User: What is the target?

Model: It is a PilZ domain-containing protein from Desulfobacterales, possibly just one domain of it.

User: The target sequence is: MKNNDNKIGREEVYNKILAIILALSEAQMRNLLKSLEKWQQSKFDEKRKYHRKQTFIWTECSANTRFFTDFIQNLSVSGLFIETQLPFFVGEELSMTFSLPGADDPIKITGKIVRIDSNGIGVQFDEHLTDI

The starting design, an 84-residue minibinder, is: NELEEEIKRLHKRKFQLKLEIKRKGKKLSKEEKKKIKKLEREQSKIQVKILNAESEEEDEKALKEYIEVLEEIIKILEKVRNRN

Structure prediction before any mutation:
């Protein structure tokens, strides 16, 4: 029922589109197909780029006596970026726990804040992920 | 977007429950620890689905699965927090 409600007027729209298509020359139909394929691809690609930017990895952190959790980005063997609005100073040490996608066990690692910007903090690990 | 905001909220809720349990000196049982570890491993597998989704439909389904597992973990933690 809900799908039918979301598609109120769908049959009428479909019949109008079909009539337009049936009246096209072969060249016009070919151009329309290319445009539709481009539109479908760009819509999916746009959403996919957004997801990859977020990485969908949460880290649980402690810094001195503070505890917080936020998303990470730009994960590498030497560091990561944590999206946070909490105030920090360059040089502060963090303990971090996070799970890589598909992994059975979390990673626990320490590091130092080396960069702060309006979206969060950049952290350099005390040792490379490949060494732990 | 709405599902992603819900996931952010649920992760913060989970973390706050863990801190509250620790501050109150409460302990998870062996069964509860095992259940949560299994659910977290399930979550880790769903993260792979989210990263690899090839359509909006696959993505939305994976995000909803992630939420369901996260809510299940939260229910366990709420029971531990509320235990007399």
């Amino acid at each position: 029922m809900k799908n039918n409600d979301n598609k109120i007027g769908r049959e009428e729209v479909y019949n109008k589109i079909l009539a337009i298509i049936l009246a096209l020359s072969e060249a016009q139909m070919r151009n329309l197909l290319k445009s539709l394929e481009k539109w479908q691809q760009s819509k999916f690609d746009e959403k996919r780029k957004y997801h990859r930017k977020q990485t969908f990895i949460w880290t649980e952190c402690s810094a001195n006596t503070r505890f917080f959790t936020d998303f990470i980005q730009n994960l590498s063997v030497s560091g990561l970026f944590i999206e946070t609005q909490l105030p920090f100073f360059v040089g502060e040490e963090l303990s971090m726990t996070f799970s890589l996608p598909g992994a059975d066990d979390p990673i626990k690692i320490t590091g130092k804040i080396v960069r702060i910007d309006s979206n969060g903090i950049g952290v350099q690990f005390d040792e490379h992920l490949t060494d732990i | 977007n709405e599902l992603e905001e819900e996931i952010k909220r649920l992760h913060k809720r989970k973390f706050q429950l863990k801190l509250e349990i620790k501050r109150k000196g409460k302990k998870l049982s062996k069964e509860e620890k095992k259940k949560i570890k299994k659910l977290e491993r399930e979550q880790s597998k769903i993260q792979v689905k989210i990263l690899n989704a090839e359509s909006e439909e696959e993505d939305e389904k994976a995000l909803k699965e992630y939420i369901e597992v996260l809510e299940e973990i939260i229910k366990i933690l709420e029971k531990v927090r509320n235990r007399n």

Where does it sit?

Model: On the target's strands around W58, E60 and F67 to D70, and on its loops around F56 and L100 to D105. All structures and binding effects here are computed, not measured.

User: Binder K12, in helix 1, forms a salt bridge with target D70. In helix 2, K37 grazes target D105, and S44 hydrogen-bonds to the backbone of target L100, G102 and A103. Do K12I, K37N and S44Y weaken the hold?

Model: Yes, the predicted hold is far weaker, and no reliable pose emerges. Tyrosine may crowd the loop, though three mutations share the blame.

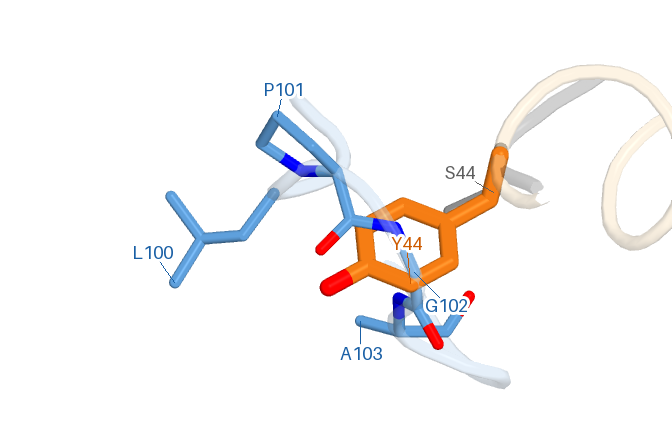
S44Y overlaid on the earlier pose by target L100 to A103, with the old side chain gray, the new orange and the target blue. Dashes in these pictures mark polar contacts in a single prediction; the discussion ignores those that don't recur across predictions.

User: Binder R41, in helix 2, hydrogen-bonds to target D104's backbone and pairs with D105. Which way do K12I, R41H and S44H shift affinity?

Model: Predicted affinity drops sharply, leaving the placement uncertain. Histidine is shorter than arginine, usually uncharged, and bulkier than serine, so both loop contacts may suffer.

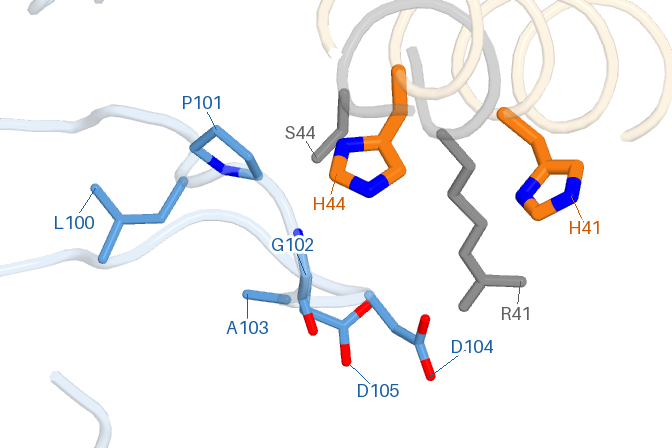
S44H and R41H beside target L100 to D105.

User: In binder helix 1, E4 brushes target H51, I7 rests on target F56, and F15 covers target E60 and F67 to T69. Are E4W, I7K and F15L likely to reinforce the interaction?

Model: No, it is likely badly undermined, with no dependable pose. A charge beside F56 and the loss of a broad ring are both plausible causes.

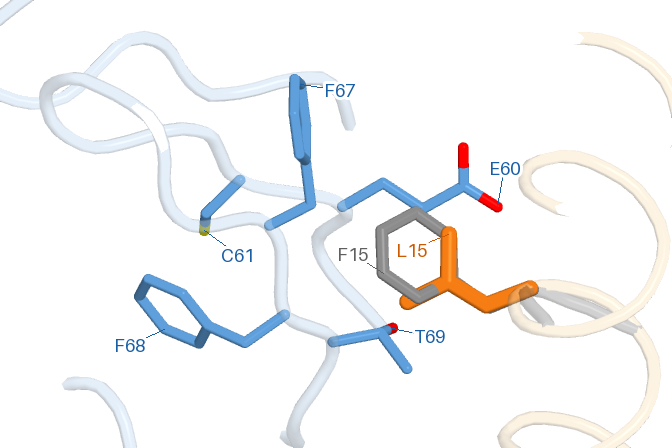
F15L overlaid on the earlier pose by target E60, C61 and F67 to T69.

User: Binder V48, in helix 2, lies against target P101. Could V48M, with K12V removing the D70 bridge, cost some grip?

Model: No, the predicted grip stays about the same. The pose shifts, M48 still meets P101, and V12 skims target T69. The bridge seems dispensable in this pairing.

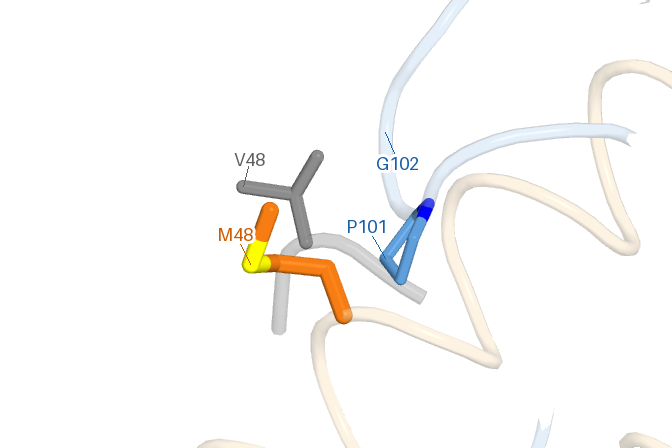
V48M beside target P101 and G102.

User: Binder N1, at the chain's tip, has no lasting target contact. Does N1S reduce the hold?

Model: No, the modelled hold is essentially unaffected. Serine stays clear of the target too.

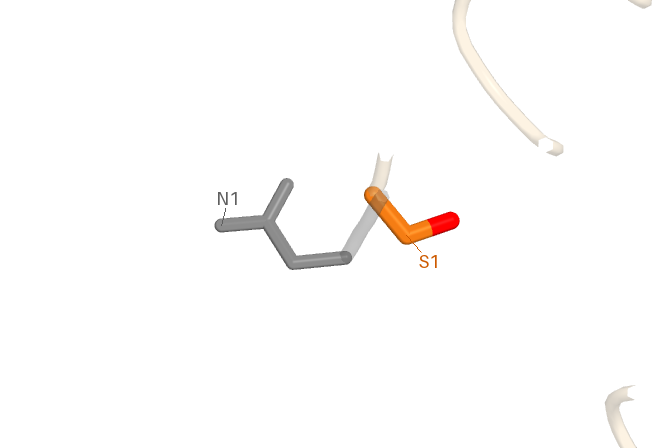
N1S, with no target residue close enough to draw.

User: Predict how S44F alone, replacing the serine bonded to the target's loop, shifts affinity.

Model: Steeply downward in the prediction, with no trustworthy pose. A ring probably cannot fit there or replace the hydroxyl's bonds, which would also explain the tyrosine and histidine designs.

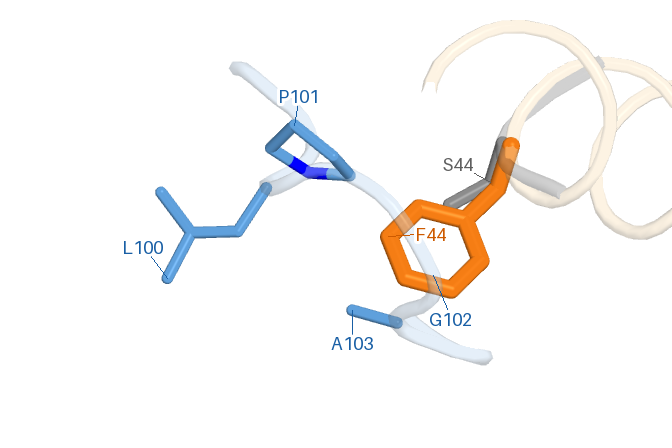
S44F overlaid on the earlier pose by target L100 to A103.

User: Binder H11, in helix 1, leans on target W58. Is H11Y likely to reinforce the interaction?

Model: No, it is likely undermined. Tyrosine still meets W58, so the contacts do not explain the loss; histidine's smaller, polar ring may fit better.

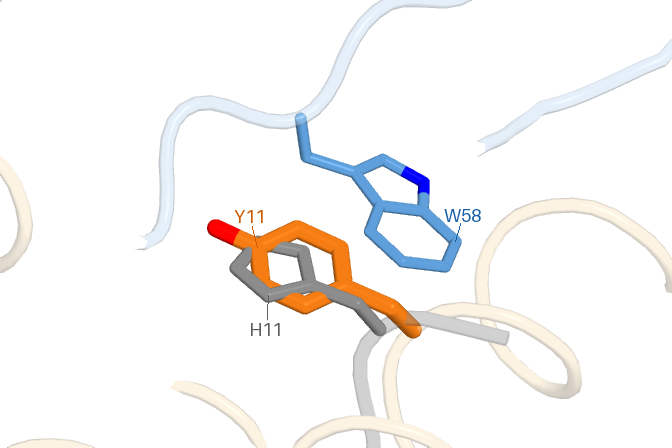
H11Y beside target W58.

User: Binder L63, in helix 3, joins I7 on target F56. Could I7V, L63Q and F15I, which replaces the ring over target F67, cost grip?

Model: Yes, the predicted grip loosens greatly, and the pose is unresolved. Together they probably thin the nonpolar packing on two patches.

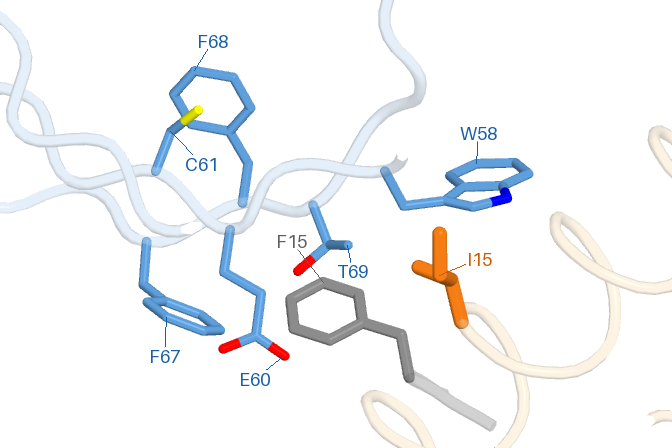
F15I beside target W58, E60, C61 and F67 to T69.

User: Binder K45, in helix 2, makes no persistent contact. Does K45R reduce the hold?

Model: No, the predicted hold becomes firmer, and this is now the working design. Arginine just reaches target G102, too faint a contact to explain the gain securely.

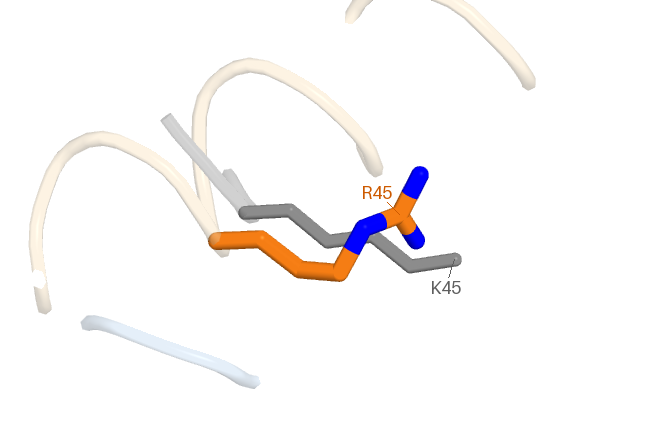
K45R, with no target residue close enough to draw.

User: Which way do H11M, F15Y and R41K move affinity, given that the old residues meet target W58, the F67 patch and D104 with D105, respectively?

Model: Far downward, by prediction. M11 and Y15 keep those partners, but the pose shifts and K41 disengages. Binder K37 loses a bridge to target D105, and binder S44 loses bonds to target L100 and G102. New contacts, including binder E4 with target R52, apparently cannot compensate.

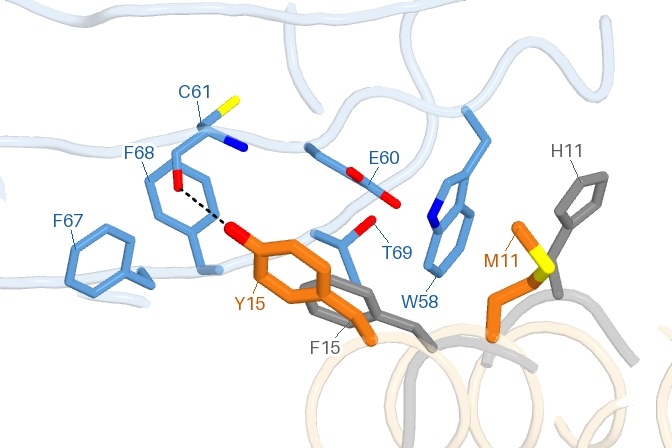
F15Y and H11M beside target W58, E60, C61 and F67 to T69.

User: Binder Q47, in helix 2, hydrogen-bonds to target F56's backbone and touches P101, while binder E5 and Q43 have no steady partners. Are E5R, Q43L and Q47V likely to reinforce the interaction?

Model: Yes, it is likely reinforced, and all three enter the working design. V47 nestles against F56 and P101, while R5 and L43 stay off the target. Binder K14 also pairs with target E60, and binder E56 meets target Y50. Valine plausibly suits its nonpolar neighbours, but its effect is not isolated.

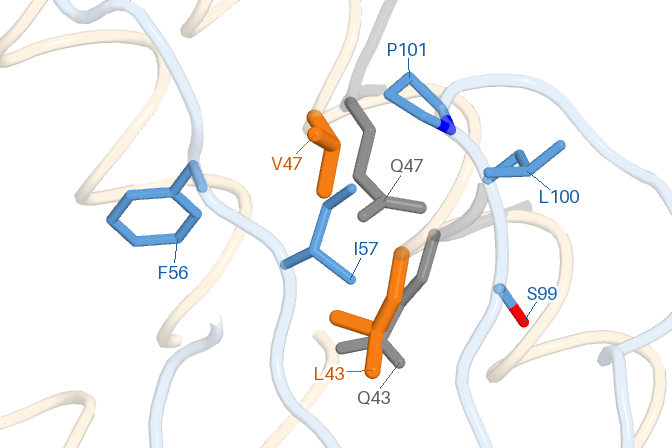
Q47V and Q43L near target F56, I57 and S99 to P101.

User: Could K14Q and L63F cost grip, by altering that E60 bridge from helix 1 and the leucine on target F56?

Model: Yes, the modelled grip loosens. Q14 lets go, and F63 stays on F56. Binder K8 gains a bridge to target D70, but binder E4 and E54 lose theirs to target K53 and R52. The larger ring may disturb that edge.

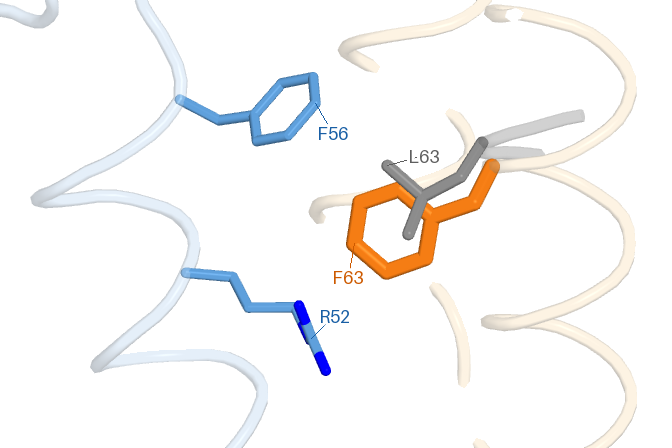
L63F beside target R52 and F56.

User: Do H11Q, K14E and R41L reduce the hold, replacing the partners of target W58, E60 and D105?

Model: Yes, the predicted hold falls drastically, and no convincing pose remains. Glutamate may repel E60, leucine cannot pair with D105, and glutamine offers W58 no ring.

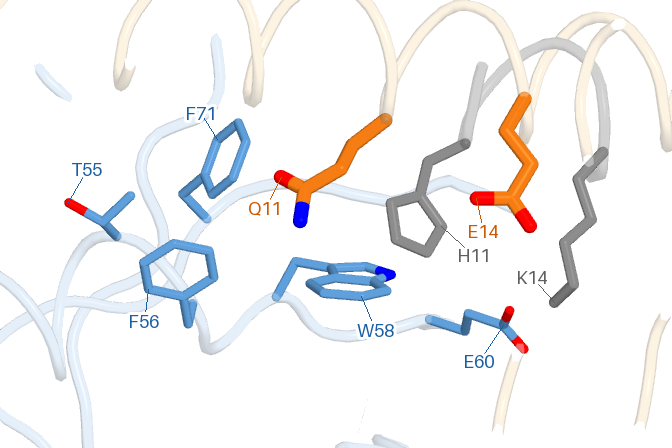
H11Q and K14E near target T55, F56, W58, E60 and F71.

User: Binder L51, in helix 2, contacts target K53, T55 and P101. Predict the effect of L51G together with F15Y on the F67 patch.

Model: Affinity likely drops. Y15 trades target T69 for C61, hydrogen-bonding to its backbone, while G51 only skims target R52 and K53. Binder E54 also loses its R52 bridge. Glycine probably leaves a gap and loosens the helix, though tyrosine may contribute.

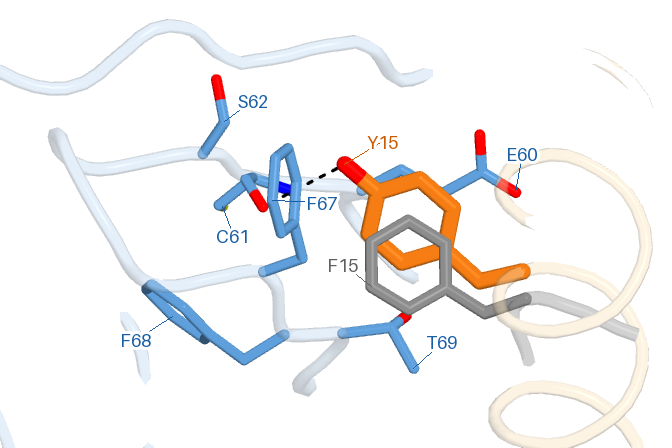
F15Y beside target E60 to S62 and F67 to T69.

User: Binder K14 still bridges to target E60, and binder E68, in helix 3, has no stable partner. Are K14A and E68K likely to reinforce the interaction?

Model: Yes, it is likely reinforced, and the working design takes both. Neither new residue engages the target, but binder K8 gains the D70 bridge. That also happened in the K14Q design, so the contacts leave the gain unexplained.

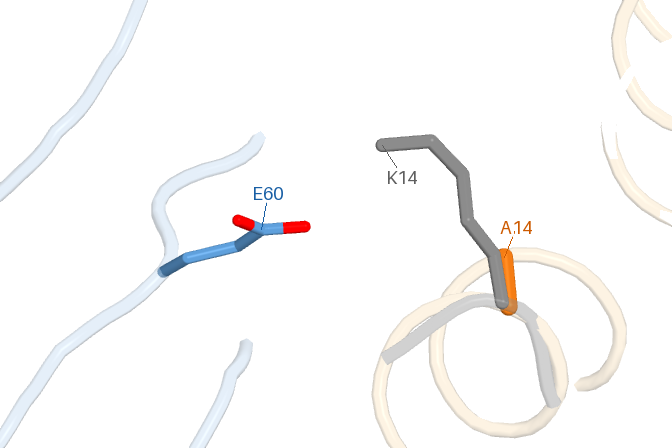
K14A beside target E60.

User: Binder A53, in a loop, lightly touches target Y50 and R52. Could A53H cost grip when F15V also replaces the ring on the F67 patch?

Model: Yes, the predicted grip is far looser, with no settled pose. Valine probably covers too little of the patch, although F15 never changes alone.

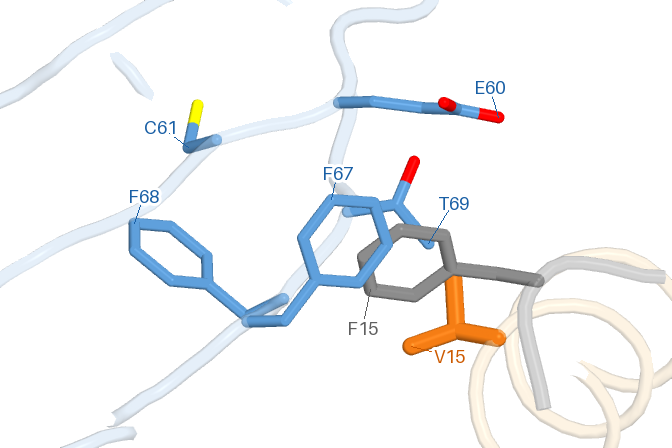
F15V beside target E60, C61 and F67 to T69.

User: Binder S55, in the same loop, grazes target Y50. Does S55M reduce the hold?

Model: Yes, the computed hold is reduced. Methionine finds no partner, and nearby contacts reshuffle: target R52 swaps binder E54 for E4 and D59, and target K53 loses packing with binder E4 and I50. That rearrangement may be the cost.

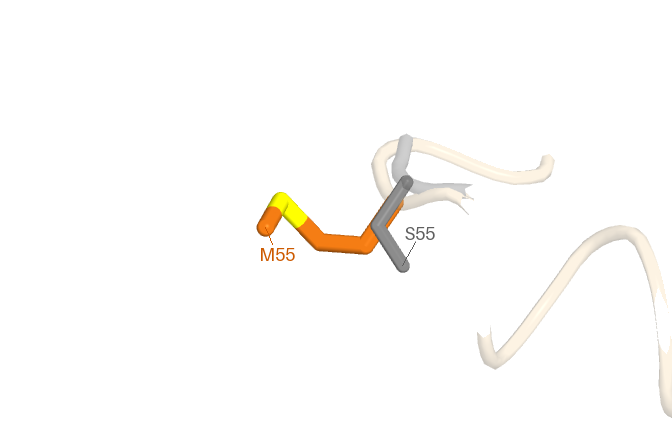
S55M with the old binder overlaid on the new pose, and no target residue close enough to draw.

User: Which way does R41K alone shift affinity, given the arginine's bonds to target D104 and D105?

Model: Neither; affinity is likely about unchanged. Lysine keeps only the packing on D104, while binder D59 gains a hydrogen bond to target Y50. Keeping a long, positive side chain may suffice.

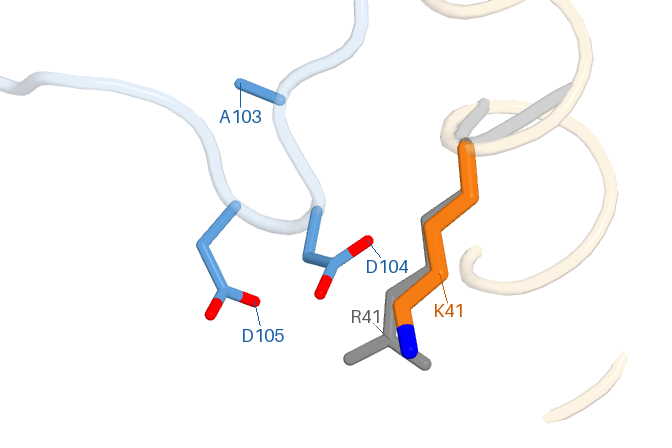
R41K beside target A103 to D105.

User: Binder H11 sits on target W58, and binder loop residue E54 pairs with target R52. Are H11F and E54P likely to reinforce the interaction?

Model: No, it is likely severely undermined, and the binder's position becomes uncertain. Phenylalanine may fit poorly, as tyrosine seemed to, while proline removes a charge and constrains the loop.

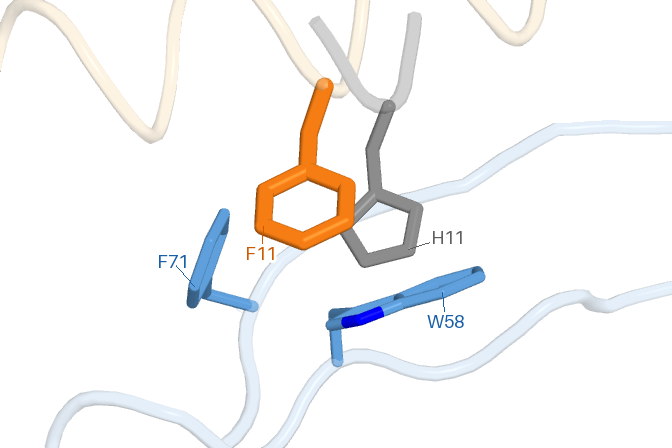
H11F beside target W58 and F71.

User: Which design is best overall?

Model: The one carrying E5R, K14A, Q43L, K45R, Q47V and E68K. It is predicted to bind far better than the start, with a confidently modelled interface.

Its sequence is: NELEREIKRLHKRAFQLKLEIKRKGKKLSKEEKKKIKKLERELSRIVVKILNAESEEEDEKALKEYIKVLEEIIKILEKVRNRN

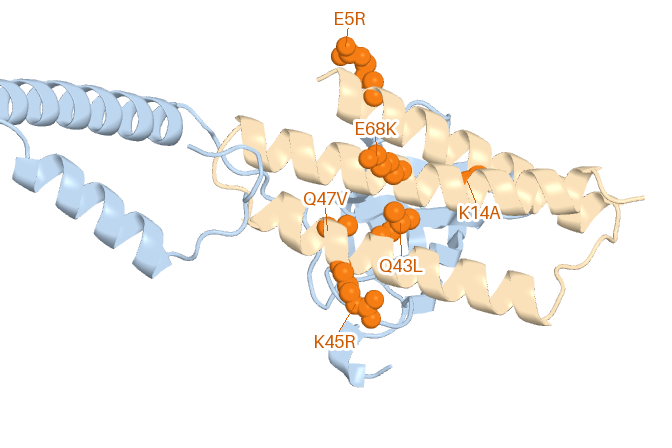
The final complex, with the target pale blue, the binder pale orange and the changed side chains as orange spheres.

User: What does this target want from a binder?

Model: The predictions favor a small serine at binder position 44 against the target's L100 to A103 backbone, and histidine at 11 on target W58. They favor phenylalanine at 15 over the target's F67 patch, though that evidence comes from combined mutations. Aliphatic binder residues I7, V47, V48, I50, L51 and L63 surround target F56 and P101.

Around the rim, the favored design matches charges: binder K8 and K12 with target D70, K18 with target E60, K37 and R41 with target D105, and acidic E4, E54 and D59 with target R52 and K53. Some bridges appear expendable, and lysine serves about equally at 41.

The predictions disfavor rings at binder position 44, tyrosine at 11 and methionine at 55. Less certainly, they argue against replacing the ring at 15 with an aliphatic side chain or stripping the side chain from 51.